# A minibinder against a BMC circularly permuted domain-containing protein

The target was a bacterial BMC circularly permuted domain-containing protein.

Target sequence: MVELDEKTRIIQEFVPGKQVTLAHVIASPVTQLYEKLGLIDGEGAIGIFTITPSEAAMIAADVASKAADVSIGFVDRFNGSLVITGDVAAVEASLHDVMSVLCDKMGFASAPITKT

Starting binder: SIVRRLKDVFDDFLEKRKGKKISDDDVDDLVKKALDIIKEHIKENGRDVAFKINIWENKKGFVLILFSFSSPKENLSGAYLYDKDDKVLIKLN

All structures and binding outcomes described here are computational predictions, not experimental measurements.

## The first strand and the target's Arg9–Val15 stretch

The first mutant was I53E+K84I. Ile53, on the binder's first strand, only grazed target Ile10 and Ile11, and binder Lys84 sat in a loop without lasting target contacts. Predicted binding improved, making this the current lead. In a shifted pose, Glu53 formed a salt bridge with target Arg9, lay against Ile11 and paired backbones with Gln12, while binder Asp28 also reached Arg9. Ile84 found no partner, so the new acid was the likelier cause, though the changes were not separated here.

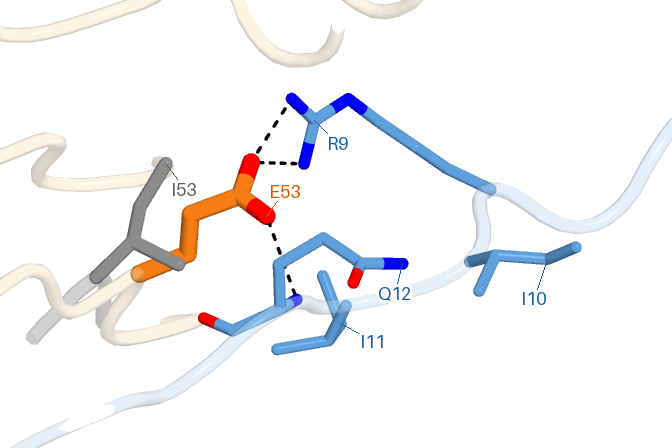
I53E, with the old side chain in gray, the new one in orange, and target Arg9, Ile10, Ile11 and Gln12 in blue. Only one of the repeated predictions is pictured each time, with dashes for its possible hydrogen bonds; the text counts only contacts that most of the models share.

F51R+F62V replaced two aromatics. Binder Phe51 rested on target Gln12 and paired backbones with Phe14, while Phe62, on the second strand, covered target Leu33, Lys36 and Leu37. The mutant was far less likely to bind, by the model. No reliable complex emerged, so the loss could not be traced to either ring.

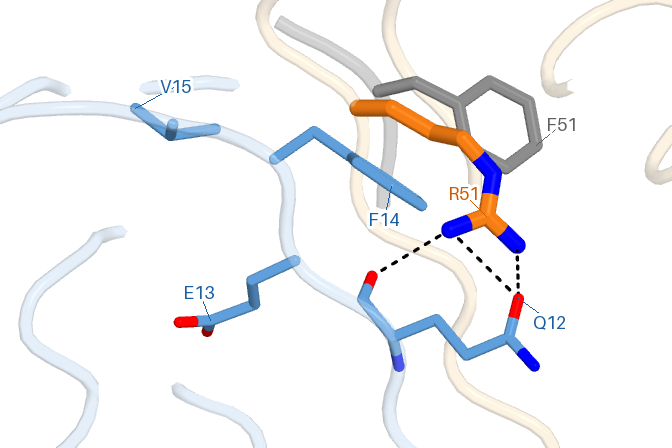
F51R beside target Gln12, Glu13, Phe14 and Val15.

In A50I+N93Y, the binder's original Ala50 touched target Val15, and its C-terminal Asn93 hydrogen-bonded to target Thr114. Predicted binding was essentially unchanged, and the changes were not kept. Ile50 reached target Pro16 and Gln19, and Tyr93 met target His24 and Thr116, but the pose moved and binder Glu53 lost its salt bridge. The gains and losses may have cancelled.

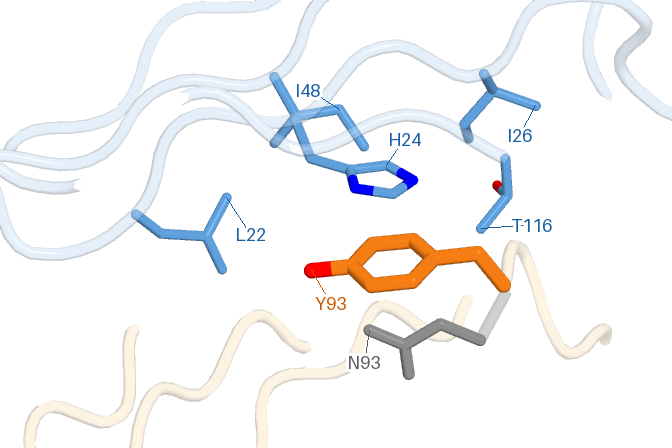
N93Y near target Leu22, His24, Ile26 and Thr116, with the old binder laid onto the new pose.

V9L+E53I altered binder Val9, a first-helix residue with no regular target partner, and removed the glutamate that engaged target Arg9, Ile11 and Gln12. It underperformed the current lead in silico. The pose shifted, and Ile53 kept only the backbone pairing with target Gln12. This suggested that the carboxylate added something beyond strand pairing, although Leu9 could also have contributed.

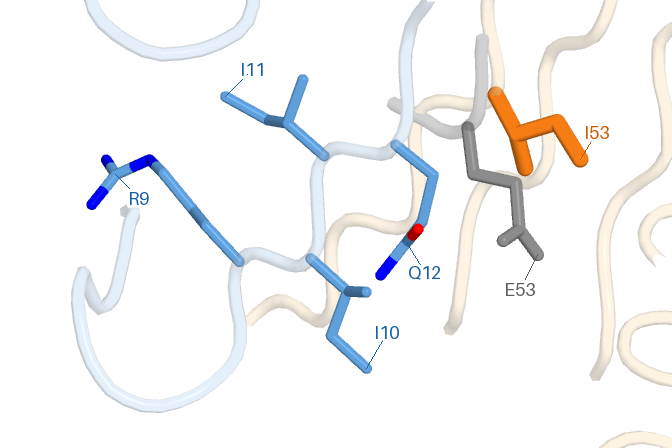
E53I against target Arg9, Ile10, Ile11 and Gln12.

## Charges on the second helix and loops

D25P+D86L removed two binder acids: Asp25 in the second helix, which had no persistent contact, and the loop residue Asp86, which formed a salt bridge with target Lys36. Predicted binding was greatly reduced, and the binder could not be placed with confidence. Leucine cannot pair with a charge and proline constrains the backbone, so either change could have been responsible.

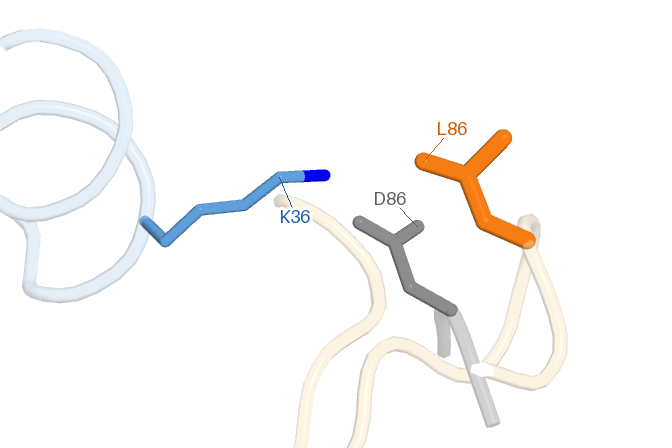
D86L next to target Lys36.

R47E+E53I changed binder Arg47, a loop residue lying on target Phe14, and again removed the glutamate paired with target Arg9. This mutant fell far below the current lead in silico. In the altered pose, Glu47 held no contact, Ile53 merely brushed target Ile10 through Gln12, and binder Asp28 also let go of Arg9. Losing both salt bridges to that arginine plausibly accounted for part of the drop.

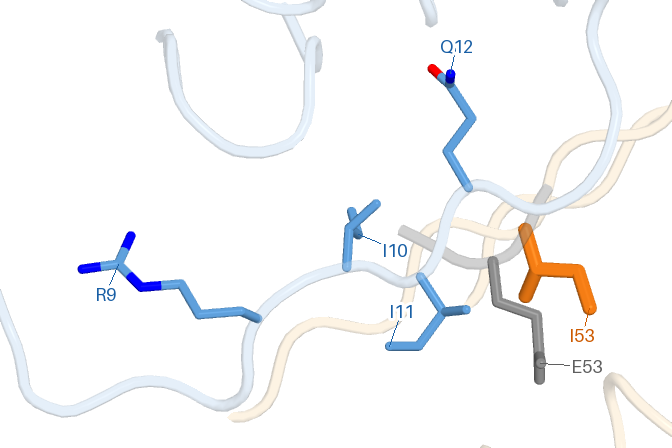
E53I alongside the target segment from Arg9 to Gln12.

## Across the sheet and the second helix

S77T added a methyl group to binder Ser77, on the third strand, which only skimmed target Thr21, Leu22, Pro112 and Thr114. The model found this mutant more likely to bind, and it became the current lead. Thr77 settled against target Pro112, and binder Asn75 gained a hydrogen bond to the backbone of target Ser110, though binder Glu53 slipped off Ile11. Threonine probably helped through its extra nonpolar surface and its preference for strands.

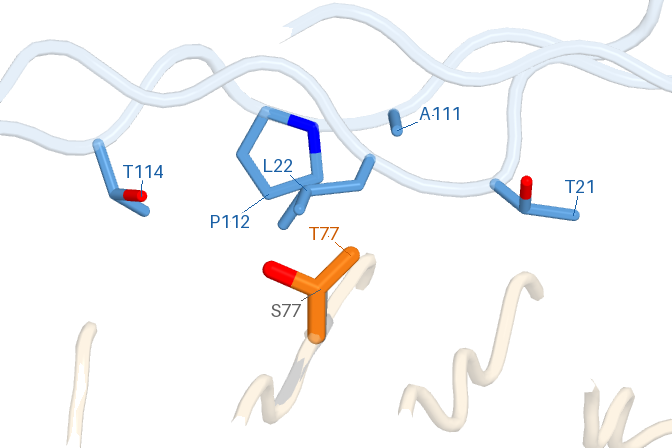
S77T among target Thr21, Leu22, Ala111, Pro112 and Thr114.

D26E lengthened an acid on the binder's second helix that had no stable target contact. Predicted binding stayed about level, so Asp26 remained. Glu26 likewise found no partner, and the loss of a backbone hydrogen bond between binder Glu57 and target Asp76 apparently mattered little.

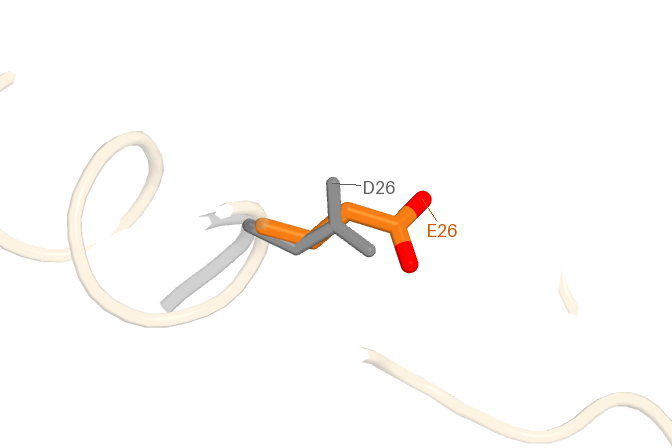
D26E, with no target residue near enough to be drawn.

Next came W56N+N75W. Binder Trp56, on the first strand, nestled among target Leu37, Phe74, Ser81 and Val83 and hydrogen-bonded to Ser81. Binder Asn75, on the third, hydrogen-bonded to target Ser110 and touched Ala111 and Pro112. Predicted binding dropped sharply, with no dependable pose. Asparagine could hardly fill the indole's largely hydrophobic site, but the added bulk at binder position 75 may have been just as damaging.

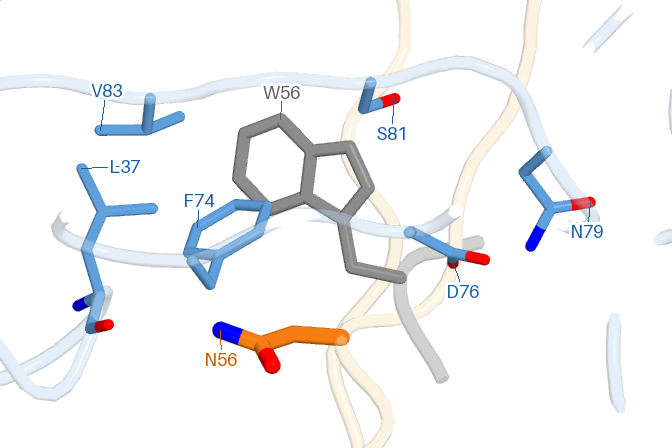
W56N with target Leu37, Phe74, Asp76, Asn79, Ser81 and Val83.

In D24E+F62D, the binder's helical Asp24 had been in marginal contact with target Arg9, and its Phe62 lay on target Lys36 and Leu37. The mutant outperformed the current lead in silico and replaced it. Glu24 made no lasting contact, whereas Asp62 formed a salt bridge with target Lys36. Binder Lys52 also gained a bridge to target Glu13, while some contacts with target Asn79 and Ser81 disappeared. An acid probably suited Lys36 better than a ring did, though neither change was tested alone.

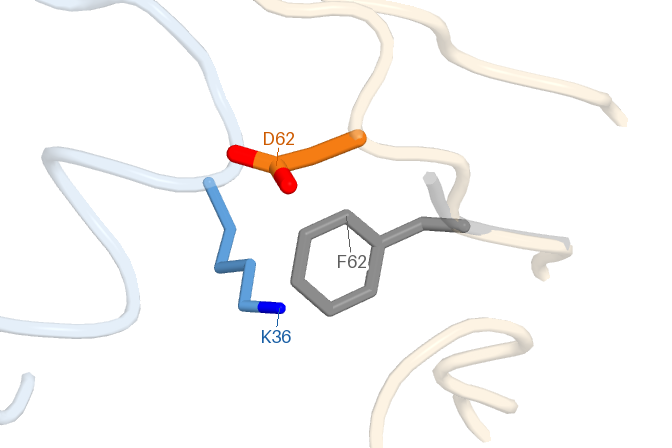
F62D facing target Lys36, with the old binder laid onto the new pose.

## The second strand and its surroundings

R47D+S68T changed binder Arg47, still on target Phe14, and the second-strand Ser68, which touched target Leu22. Predicted binding improved, and both changes were carried forward. Asp47 contacted target Phe14 and Pro16, Thr68 stayed on Leu22, and binder Pro72 gained target Gln19. Threonine may have suited a strand position facing leucine, and the short aspartate may have fitted the loop, but their shares could not be told apart.

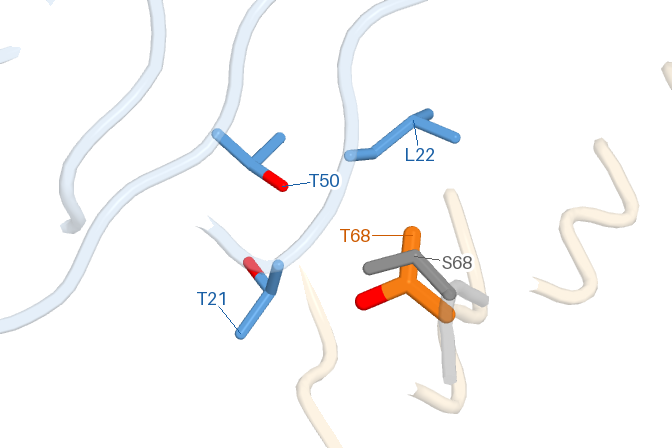
S68T beside target Thr21, Leu22 and Thr50.

E57I+F67P replaced binder Glu57, by then without a steady partner on the target, and the second-strand Phe67, which leaned on target Arg9. By the model, binding became much less likely, and no trustworthy arrangement was found. Proline lacks the amide hydrogen used in strand pairing, so damage to the binder's sheet was a reasonable but unproven explanation.

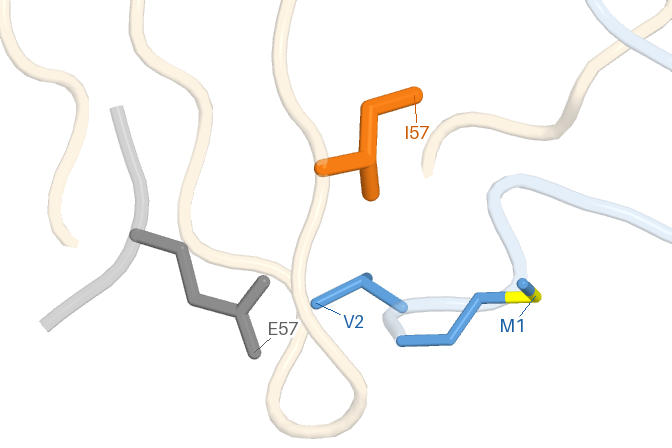
E57I near target Met1 and Val2, with the mutant laid onto the earlier design's pose.

D62S+S70E moved a negative charge along the second strand, where Asp62 paired with target Lys36 and Ser70 touched target Thr21. Predicted binding was reduced. Ser62 lost hold of the target, while Glu70 kept Thr21 and added a hydrogen bond to target Gln19. That bond seemingly did not repay the missing salt bridge and the packing lost by binder Lys52 and Pro72.

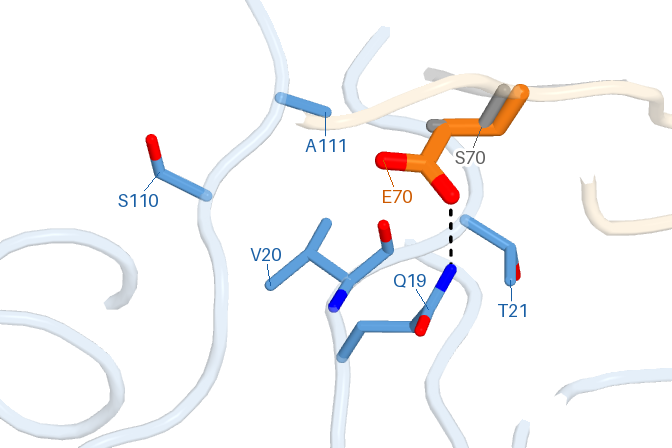
S70E with target Gln19, Val20, Thr21, Ser110 and Ala111.

## Polar contacts of the first and third strands

D28E+D83I involved two salt bridges, from binder Asp28 on the second helix to target Arg9, and from binder Asp83 on the third strand to target Lys36. The mutant roughly matched the current lead in silico and was not adopted. Both bridges vanished, though Ile83 still lay against Lys36. They may have been dispensable because other binder acids served the same two target residues.

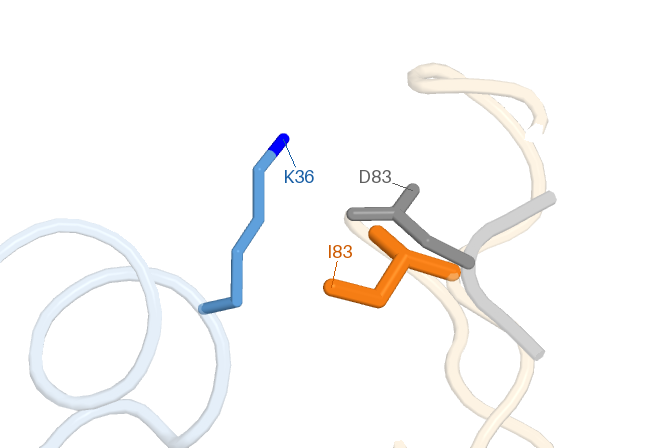
D83I adjacent to target Lys36.

K52S+L92N changed the first strand and the tail. Binder Lys52 formed a salt bridge with target Glu13, ran along Thr21 and Thr50, and hydrogen-bonded to Thr52 and the backbones of Ile51 and Asn79. Binder Leu92 made backbone hydrogen bonds to target His24 and Thr116. Predicted binding fell steeply. Asn92 preserved those bonds, but Ser52 retained only a contact with target Glu13, and binder Glu53 lost its pairing with target Gln12. The lysine's network was the likelier loss, since serine has neither its reach nor its charge.

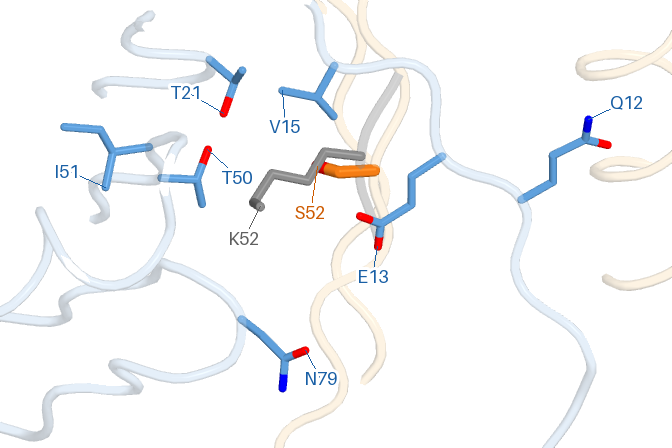
K52S amid target Glu13, Thr21, Thr50, Ile51 and Asn79.

N75F put a ring in place of binder Asn75, which rested on target Pro112. It underperformed by a wide margin in silico and gave no convincing pose. Together with the earlier tryptophan mutant, this suggested that the position disfavored large aromatics, although no new contacts could show why.

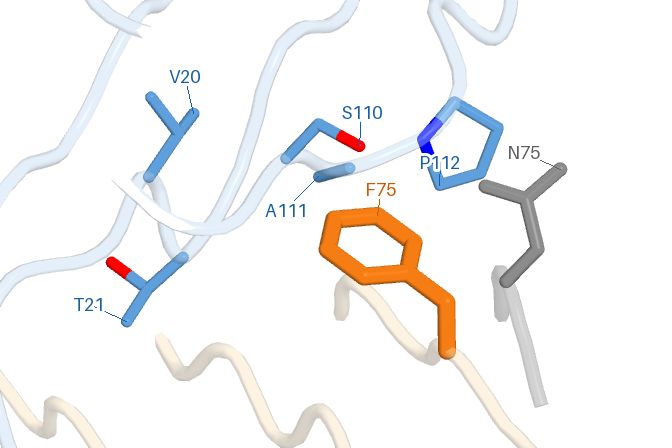
N75F near target Val20, Thr21 and Ser110 through Pro112, with the mutant laid onto the earlier design's pose.

K32D+N54M reversed the charge of binder Lys32, a second-helix residue without sustained target contact, and replaced the first-strand Asn54, which hydrogen-bonded to the backbone of target Asn79. Predicted binding hardly moved, and the current lead stood. Met54 lay against target Thr50 and Asn79, and binder Ile55 picked up a backbone bond to Asn79, while binder Lys52 lost its contact with Thr50. It looked like an even exchange.

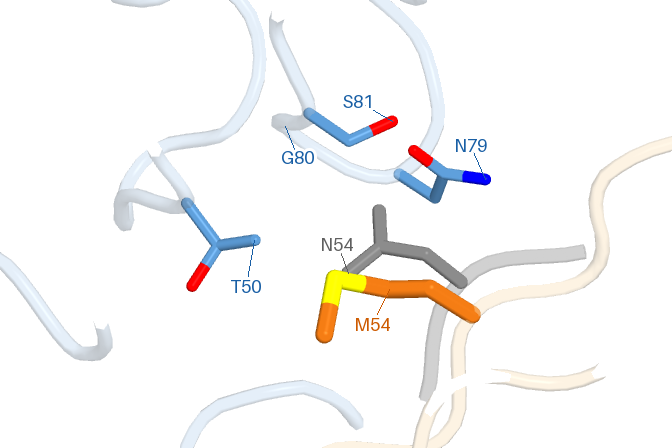
N54M beside target Thr50, Asn79, Gly80 and Ser81.

## The whole interface

The best design was the one that emerged from R47D+S68T, carrying D24E+R47D+I53E+F62D+S68T+S77T+K84I in all. Its predicted binding was greatly improved over the start, and its interface was modelled with confidence.

Final binder: SIVRRLKDVFDDFLEKRKGKKISEDDVDDLVKKALDIIKEHIKENGDDVAFKENIWENKKGDVLILFTFSSPKENLTGAYLYDIDDKVLIKLN

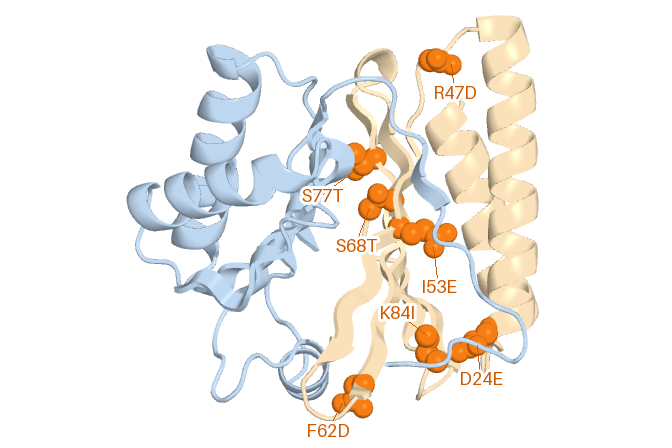
The final complex, with the target in pale blue, the binder in pale orange and the side chains that differ from the start as orange spheres.

The predictions favored a binder whose first strand paired backbones with target Gln12 and Phe14 through positions 53 and 51. Along that strand, they favored a long, positive Lys52 reaching target Glu13 and nearby hydrogen-bond acceptors, an acidic Glu53 facing target Arg9, and a large aromatic Trp56 against target Leu37, Phe74 and Val83. Acids at binder positions 62 and 86 complemented target Lys36, and a short aspartate at 47 sat by target Phe14 and Pro16. Threonines suited binder positions 68 and 77, although only S77T was shown to help on its own, and its contact with target Pro112 did not persist in the final model.

The predictions tolerated the changes tried at binder positions 28, 54 and 83. They argued against large aromatics at 75 and, on the less direct evidence of paired changes, against proline in the second strand, replacing Phe51 with arginine, shortening Lys52 or Trp56, and removing the acids at 53, 62 or 86.